# Nanobody variants against an HxlR-type helix-turn-helix protein

The target is an HTH hxlR-type domain-containing protein from Bacillales, and the sequence shown may cover only one domain. Its site spans strands, flanking helices and loops, and combines an exposed tyrosine with several acidic side chains.

Target sequence: MSDFKSDQYGPCTLTVKHACPIELTMHIMGGKWKGIILSLLSKSPMYYNAMRREIPGITQRILTLQLRSMEKDGLIEREETNDNPKRVLYYLTDLGENFVPILKSLEQWGNAYISKQEEGSNLWKVIEDEKKR

Starting nanobody (VHH): QWQLVESGGGLVQAGGSLRLSCTASGFPVNRAHMGWYRQTAGNEREWVALILVGGNTAYADSVKGRFTISRDNAKNTVYLQMNSLKPEDTAVYYCTASRAGRGARVERYWGQGTPVTVSS

Structure prediction before any mutation:
């Protein structure tokens, strides 16, 4: 985002002259972790260690890199607390909060996709069984 | 132009209560993250409480259970209800507002501060 230039972007139907804003969105939010992190933070602000414990398989290195990237892109903010010991609280910016309905729609689409794959797998097993007969 | 004006500070005995107000102009308080910081002499401002656009709240451990942040959109005002006050709560209290600005940068705005003194 440090070299962002808004005049490079136009409608996704005009692929000859402009980059597509969907491409920008996928660049910002793509990967395994950012959707998970944003989803957790949409429920409440969270401390760094709480996120690490609640995201299966994430390492401290990966979590730190993801949070830095999301902060640079303006999706999250942080507060250092004066607790003892000191902790870092993360929460969504207003920009990050605006993405939450979109993320919910993506989840709904993903659930529907999973259901279709399970139906197809069952049908394939039935077809294979018929062939053996 | 966004402006924030705090009020409600003063002198109170330990164990007492105060309610701070922060009236915003130039923007609706439910369209920005709002919060409170405080500052004692010779120290940096410390975060106290936060209310997000969506209504979620968070508090520093030192005030959790004693302080409550809230907002009244009709009055365009954010409140900090401070109960069970301790001498350690003595500080100048600042209202703050933030939002995503140009280039995905966070813009943060501050009030002038309202002093709170808690005597023993």
């Amino acid at each position: 985002m440090s070299d962002f230039k808004s005049d490079q972007y136009g409608p996704c139907t005009l692929t000859v002259k402009h980059a597509c804003p969907i491409e920008l969105t996928m660049h910002i939010m793509g990967g395994k972790w950012k959707g998970i992190i944003l989803s957790l933070l949409s429920k409440s602000p969270m401390y760094y260690n709480a996120m690490r414990r609640e995201i299966p398989g994430i390492t401290q290195r990966i979590l730190t890199l993801q949070l830095r990237s999301m902060e640079k892109d303006g999706l999250i903010e942080r507060e250092e607390t004066n607790d003892n010991p000191k902790r870092v609280l993360y929460y969504l910016t207003d920009l990050g909060e605006n993405f939450v309905p979109i993320l919910k729609s993506l989840e709904q689409w993903g659930n529907a996709y999973i259901s279709k794959q399970e139906e197809g797998s069952n049908l394939w097993k039935v077809i294979e069984d018929e062939k053996k007969r | 132009q966004w402006q924030l004006v705090e009020s409600g500070g003063g002198l109170v005995q330990a164990g007492g209560s105060l309610r701070l107000s922060c009236t915003a102009s130039g923007f609706p308080v439910n369209r920005a993250h709002m919060g409170w910081y405080r500052q004692t002499a010779g120290n940096e401002r410390e975060w106290v409480a936060l209310i997000l656009v969506g209504g979620n709240t968070a508090y520093a451990d030192s005030v959790k259970g004693r302080f409550t942040i809230s907002r009244d959109n009709a009055k365009n005002t954010v409140y900090l209800q401070m109960n069970s006050l301790k001498p350690e709560d003595t500080a100048v209290y600042y209202c703050t507002a933030s939002r995503a600005g140009r280039g995905a940068r966070v813009e943060r705005y501050w009030g002038q501060g309202t002093p709170v003194t808690v005597s023993s």

Numbering runs sequentially along each chain and follows no antibody scheme. All interfaces are computer models, and effects on binding are predicted from them rather than measured. Each candidate carries replacements in the binder and is compared with the reference, the best design up to that point.

At the start, binder His33, Leu50 and Leu52 lie against target Tyr91, while binder Arg108 forms salt bridges with target Glu77 and Glu79. In the binder's framework, Tyr37 hydrogen-bonds to target Glu79, Trp47 rests on target Glu79, Thr81 and Leu89, and Asp61 pairs with target Arg87.

## CDR1 and CDR2 around target Tyr91

Leu52Thr shortens a CDR2 side chain that rests on target Tyr91. The candidate ranks worse, and its position on the target is uncertain. In this background, the smaller, more polar threonine probably covers the aromatic ring less well than leucine.

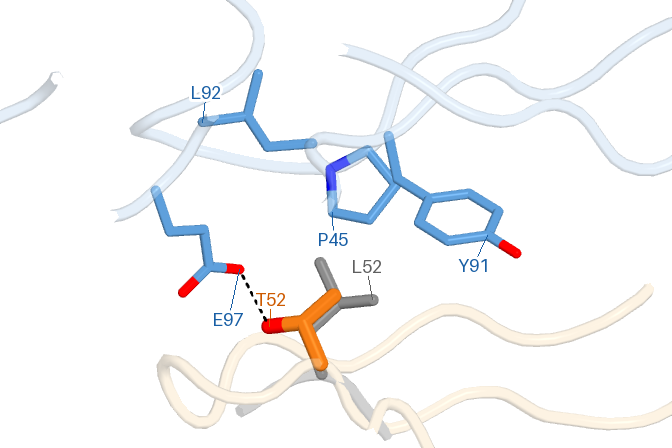
Leu52Thr near target Pro45, Tyr91, Leu92 and Glu97, with the old side chain gray, the new one orange and target residues blue. These views use one predicted model apiece and draw its polar contacts as dashes; the description keeps to bonds found in a majority of the models.

His33Asp/Leu52Arg/Val106Asn alters every CDR. His33 touches target Tyr91, Thr93 and Asp94 and hydrogen-bonds to the target Leu92 backbone; Leu52 meets target Tyr91, and Val106 meets target Glu77. Predicted affinity is much lower. No reliable pose emerges; an aspartate facing an acidic surface and the loss of nonpolar packing are both plausible causes.

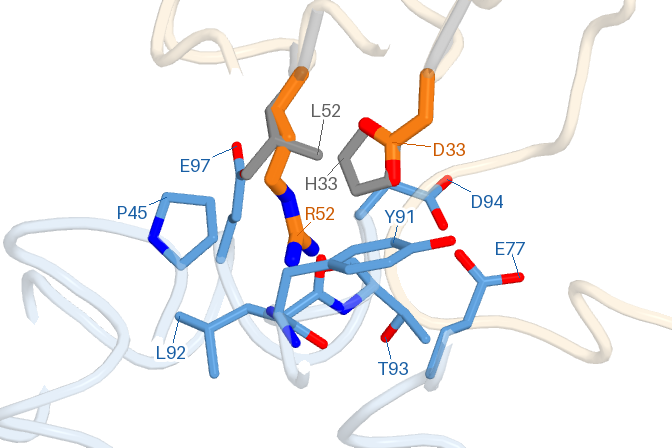
Leu52Arg and His33Asp, overlaid on the reference pose, near target Tyr91, Leu92 and Asp94.

Leu52Thr/Val53Ile/Ala104Val changes the leucine on target Tyr91, a valine grazing target Asp94 and Glu97, and an alanine against target Asp73. The modelled interface deteriorates sharply. With no dependable geometry, the loss cannot be assigned to one replacement.

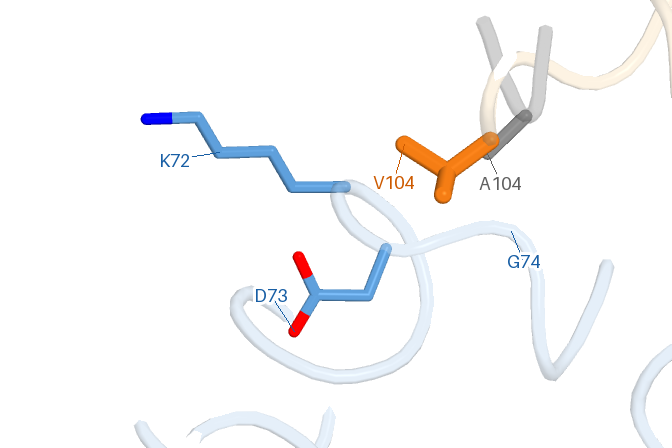
Ala104Val beside target Lys72, Asp73 and Gly74.

Arg31Thr replaces a CDR1 arginine that only brushes target Asp94. This candidate is predicted to bind better and becomes the reference. Thr31 makes no persistent contact with the target, so the contacts do not explain the gain.

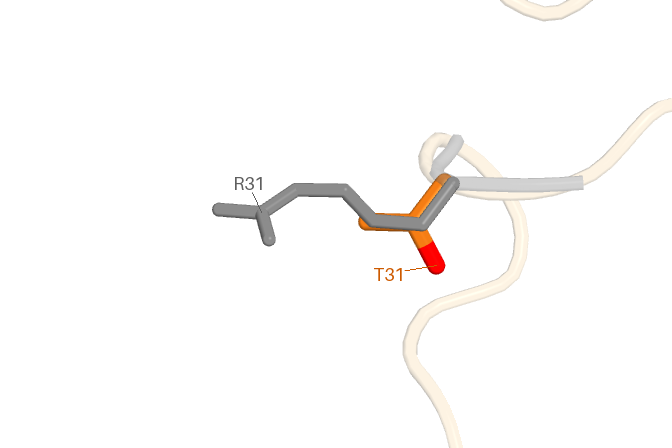
Arg31Thr, with no target residue close enough to be drawn.

## CDR2 and CDR3 across the target's strands and helices

In Asn56Gln/Ser98Lys/Arg108Lys, the original asparagine hydrogen-bonds to the target Lys43 backbone, the serine lightly touches target Glu77, and the arginine pairs with target Glu77 and Glu79. The combination is predicted to destabilize the complex. Lys98 takes over the salt bridges and hydrogen-bonds to target Tyr91, but Lys108 has no steady partner and Gln56 loses the backbone bond. Binder Ala100 also loses its bond to target Asp94. These losses appear to outweigh the gains, which include a bond from binder His33 to target Glu97.

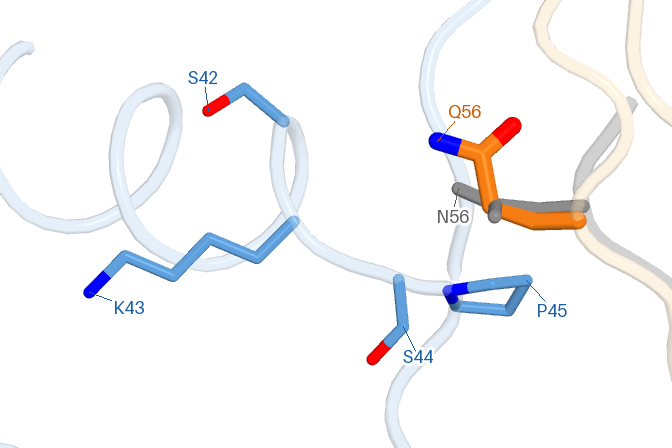
Asn56Gln beside target Ser42, Lys43, Ser44 and Pro45.

Leu50Lys/Gly54Lys/Ala104Lys puts lysines where leucine lies on target Tyr91, glycine skims target Glu97, and alanine skims target Asp73 and Gly74. It ranks far worse and cannot be placed reliably. Positive charge alone seems insufficient for this acidic site, perhaps because it comes here at the expense of nonpolar packing.

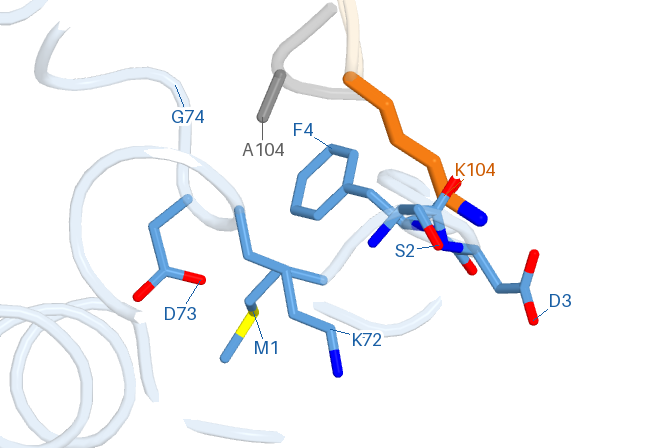
Ala104Lys, overlaid on the reference pose, near target Lys72, Asp73, Gly74 and the target's N-terminus.

Leu52Thr is next made in the Thr31 background, where the leucine contacts target Pro45 and Tyr91. Predicted affinity is far lower, with no clear pose. This reference, too, seems to depend on the leucine's packing.

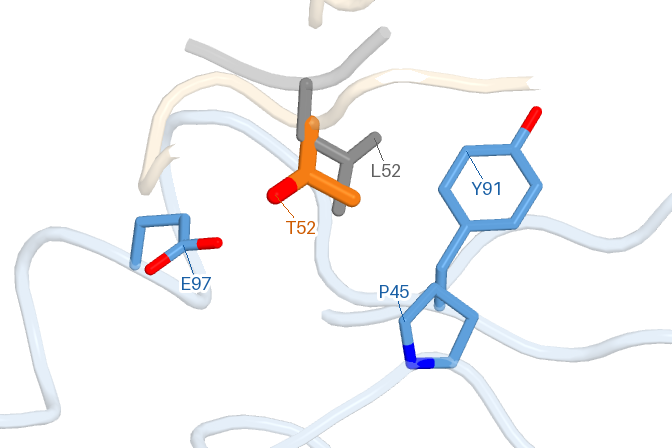
Leu52Thr near target Pro45, Tyr91 and Glu97.

## The target's glutamates

Arg108Gly removes the CDR3 side chain that bridges target Glu77 and Glu79. The candidate is predicted to bind much worse. Its pose is unresolved, but glycine cannot form the salt bridges and may also loosen the loop.

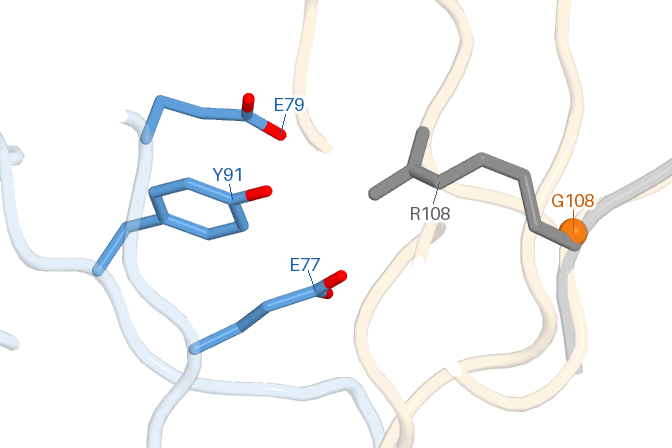
Arg108Gly, overlaid on the reference pose, with target Glu77, Glu79 and Tyr91.

Arg108Tyr offers the same glutamates a large aromatic side chain with a hydroxyl group. The modelled interface deteriorates greatly, leaving no trustworthy pose. Bulk and a neutral hydrogen-bond donor apparently cannot substitute for arginine.

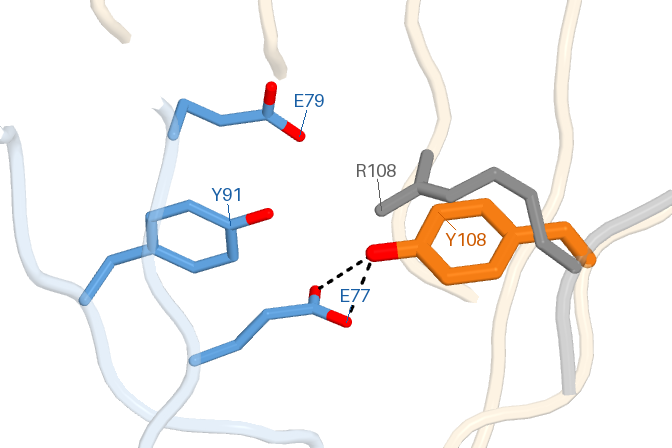
Arg108Tyr facing target Glu77, Glu79 and Tyr91.

Gly54Arg adds a long cationic side chain where glycine just reaches target Glu97. Predicted affinity is essentially unchanged, and the reference keeps glycine. Arg54 forms a salt bridge with target Glu97 and a hydrogen bond to the target Ser42 backbone, and further contacts appear elsewhere. The cost of desolvating and ordering a flexible side chain may cancel these gains.

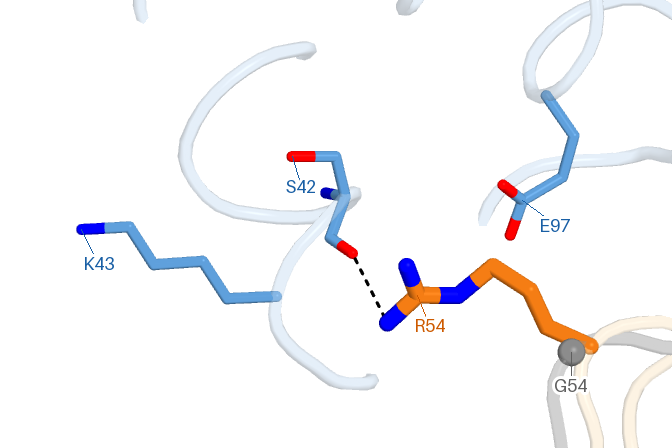
Gly54Arg near target Ser42, Lys43 and Glu97.

Arg108Met exchanges the partner of target Glu77 and Glu79 for a long, uncharged side chain. It ranks far worse, and its placement is uncertain. Together with the glycine, tyrosine and lysine variants, this suggests that the position needs the charge, reach and hydrogen bonding that arginine combines.

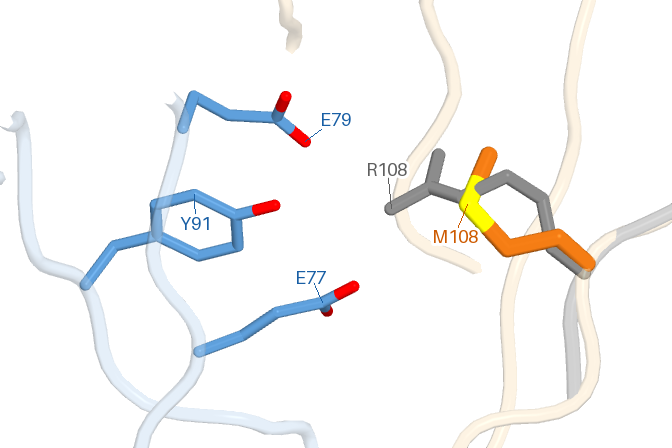
Arg108Met, overlaid on the reference pose, with target Glu77, Glu79 and Tyr91.

## CDR1 and CDR3 beside target Glu77

His33Asn puts a small amide in place of the ring that contacts target Tyr91, Thr93, Asp94 and the Leu92 backbone. The modelled interface improves markedly, and Asn33 joins Thr31 in the reference. The asparagine keeps the backbone hydrogen bond and adds one to target Glu77. Binder Ser98 also bonds to that glutamate, while binder Val53 and Ala100 settle against target Asp94 and Leu95, respectively. The compact polar group probably lets the neighbouring loops fit more closely.

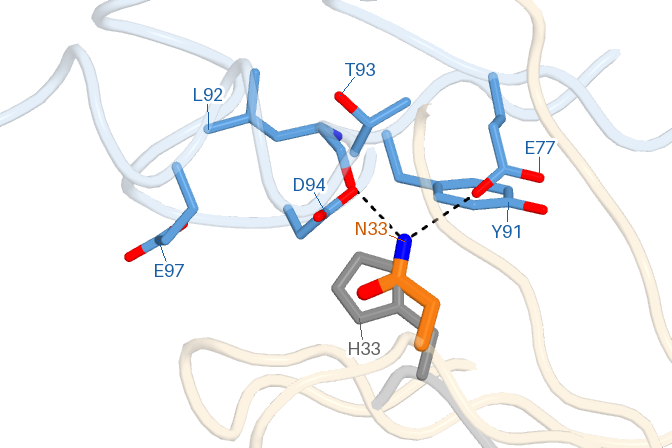
His33Asn among target Glu77, Tyr91, Leu92, Thr93 and Asp94.

Ser98Leu replaces the hydroxyl now bonded to target Glu77 with a branched hydrocarbon. It is predicted to destabilize the complex strongly. Leu98 reaches target Tyr91, but binder Asn33 loses its bond to target Glu77, and binder Val53 and Ala100 lose their packing and hydrogen bond with target Asp94. The added bulk probably disrupts a closely fitted polar network.

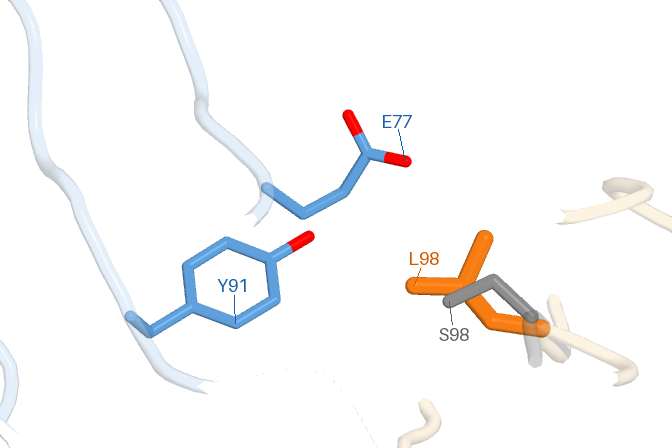
Ser98Leu beside target Glu77 and Tyr91.

Gly54Lys/Ala58Tyr/Ser98Leu enlarges the glycine near target Glu97, the alanine on target Pro45 and the serine bonded to target Glu77. Predicted affinity is much lower, and no pose is well defined. Ser98Leu could account for the loss by itself, so the other replacements cannot be judged.

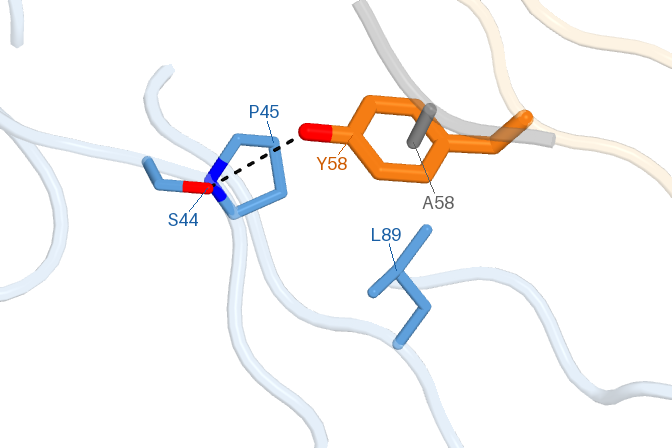
Ala58Tyr near target Ser44, Pro45 and Leu89.

Asn33Ile substitutes a nonpolar side chain for the amide that bonds to target Glu77 and the Leu92 backbone. The candidate ranks far worse. Its geometry is uncertain, but the isoleucine side chain cannot make these hydrogen bonds, which is the likely cause.

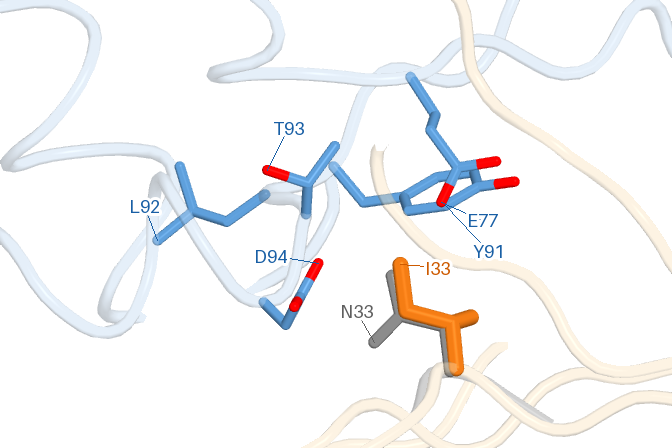
Asn33Ile, overlaid on the reference pose, near target Glu77, Tyr91 and Leu92.

## The target's Pro45–Tyr91 patch and its surroundings

Leu52Thr/Asn56Ser/Ala104Val changes the leucine on target Pro45 and Tyr91, the asparagine bonded to the target Lys43 backbone, and an alanine that touches target Asp73 and shares a backbone hydrogen bond with target Gly74. The candidate is predicted to bind better, and all three replacements enter the reference.

Thr52 still meets target Tyr91, Ser56 keeps the backbone bond, and Val104 lies against target Asp73, Gly74 and Leu95. Binder Leu50 now reaches target Pro45, and binder Asn33 rests on target Tyr91, which may compensate for the shorter residue 52. Leu52Thr and Ala104Val ranked far worse alongside Val53Ile in the starting design, so their effect appears to depend on context, possibly on Asn33.

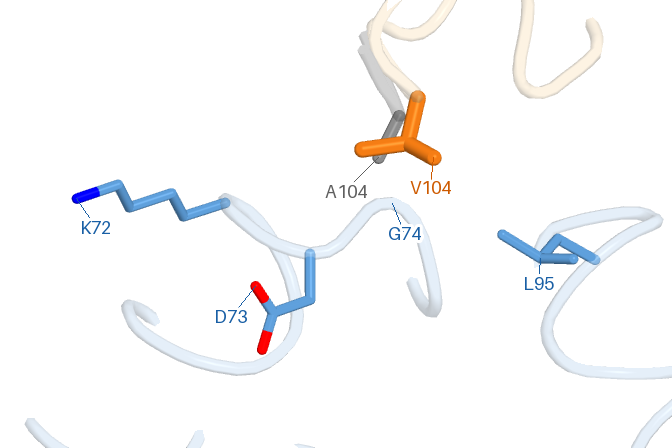
Ala104Val with target Lys72, Asp73, Gly74 and Leu95.

Leu50Lys introduces a charge where leucine covers target Pro45 and Tyr91. The modelled interface deteriorates severely, with no reliable pose. Burying an ammonium group against these rings is probably costly, consistent with the earlier triple-lysine candidate.

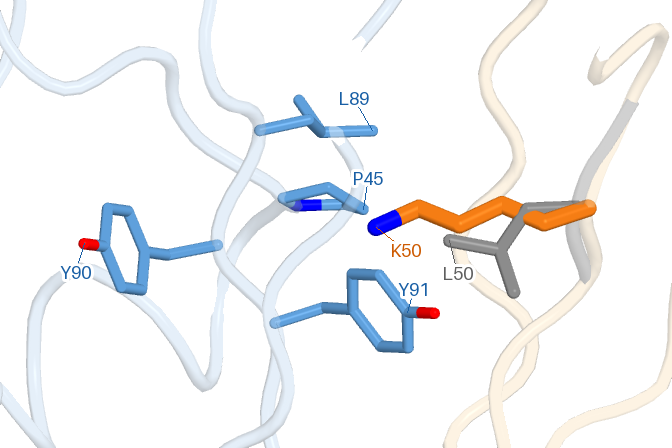
Leu50Lys, overlaid on the reference pose, near target Pro45, Leu89, Tyr90 and Tyr91.

Thr31Ile/Asn33Ser/Thr52Val alters a threonine grazing target Asp94, the asparagine bonded to target Glu77 and Leu92, and a threonine on target Tyr91. Predicted affinity is lower. Ile31 and Val52 keep their predecessors' contacts, whereas Ser33 retains only the packing against target Tyr91. Its missing hydrogen bonds are a plausible cause, although no candidate isolates this replacement.

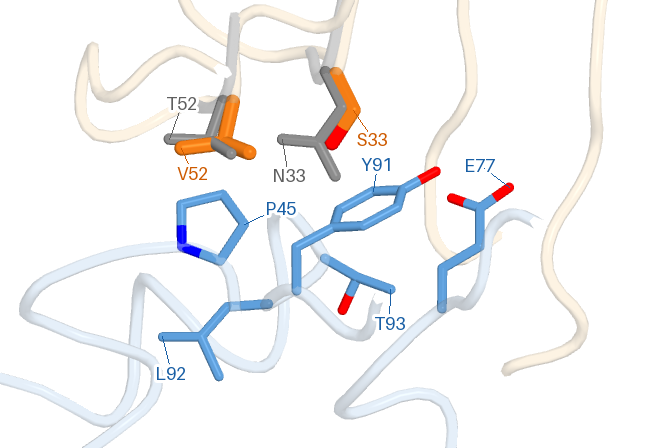
Asn33Ser and Thr52Val near target Pro45, Glu77, Tyr91 and Leu92.

## The interface as a whole

The best design carries Arg31Thr/His33Asn/Leu52Thr/Asn56Ser/Ala104Val. It ranks far better than the start, and its interface is modelled with confidence.

Final sequence: QWQLVESGGGLVQAGGSLRLSCTASGFPVNTANMGWYRQTAGNEREWVALITVGGSTAYADSVKGRFTISRDNAKNTVYLQMNSLKPEDTAVYYCTASRAGRGVRVERYWGQGTPVTVSS

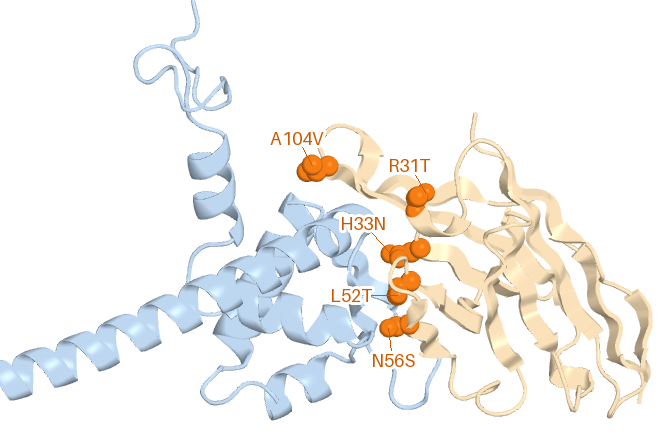
The final complex, with the target pale blue, the binder pale orange and side chains that differ from the start as orange spheres.

The predictions favor a precise polar network on the target's strands. Binder Arg108 pairs with target Glu77 and Glu79, binder Asn33 links target Glu77 to the Leu92 backbone, and binder Ser98 offers that glutamate a small hydroxyl. Beside this network, target Pro45 and Tyr91 favor nonpolar cover from binder Leu50. Framework Tyr37 and Trp47 flank target Glu79, although neither is varied.

Around this core, the predictions favor binder Thr31 over arginine, and Thr52, Ser56 and Val104 as a set in the Asn33 background. They argue against replacing Arg108, charging position 50, enlarging position 98, removing the hydrogen bonds at position 33, or changing Leu52 to threonine while His33 remains. Despite the site's acidity, an extra salt bridge, as with binder Arg54, need not raise predicted affinity.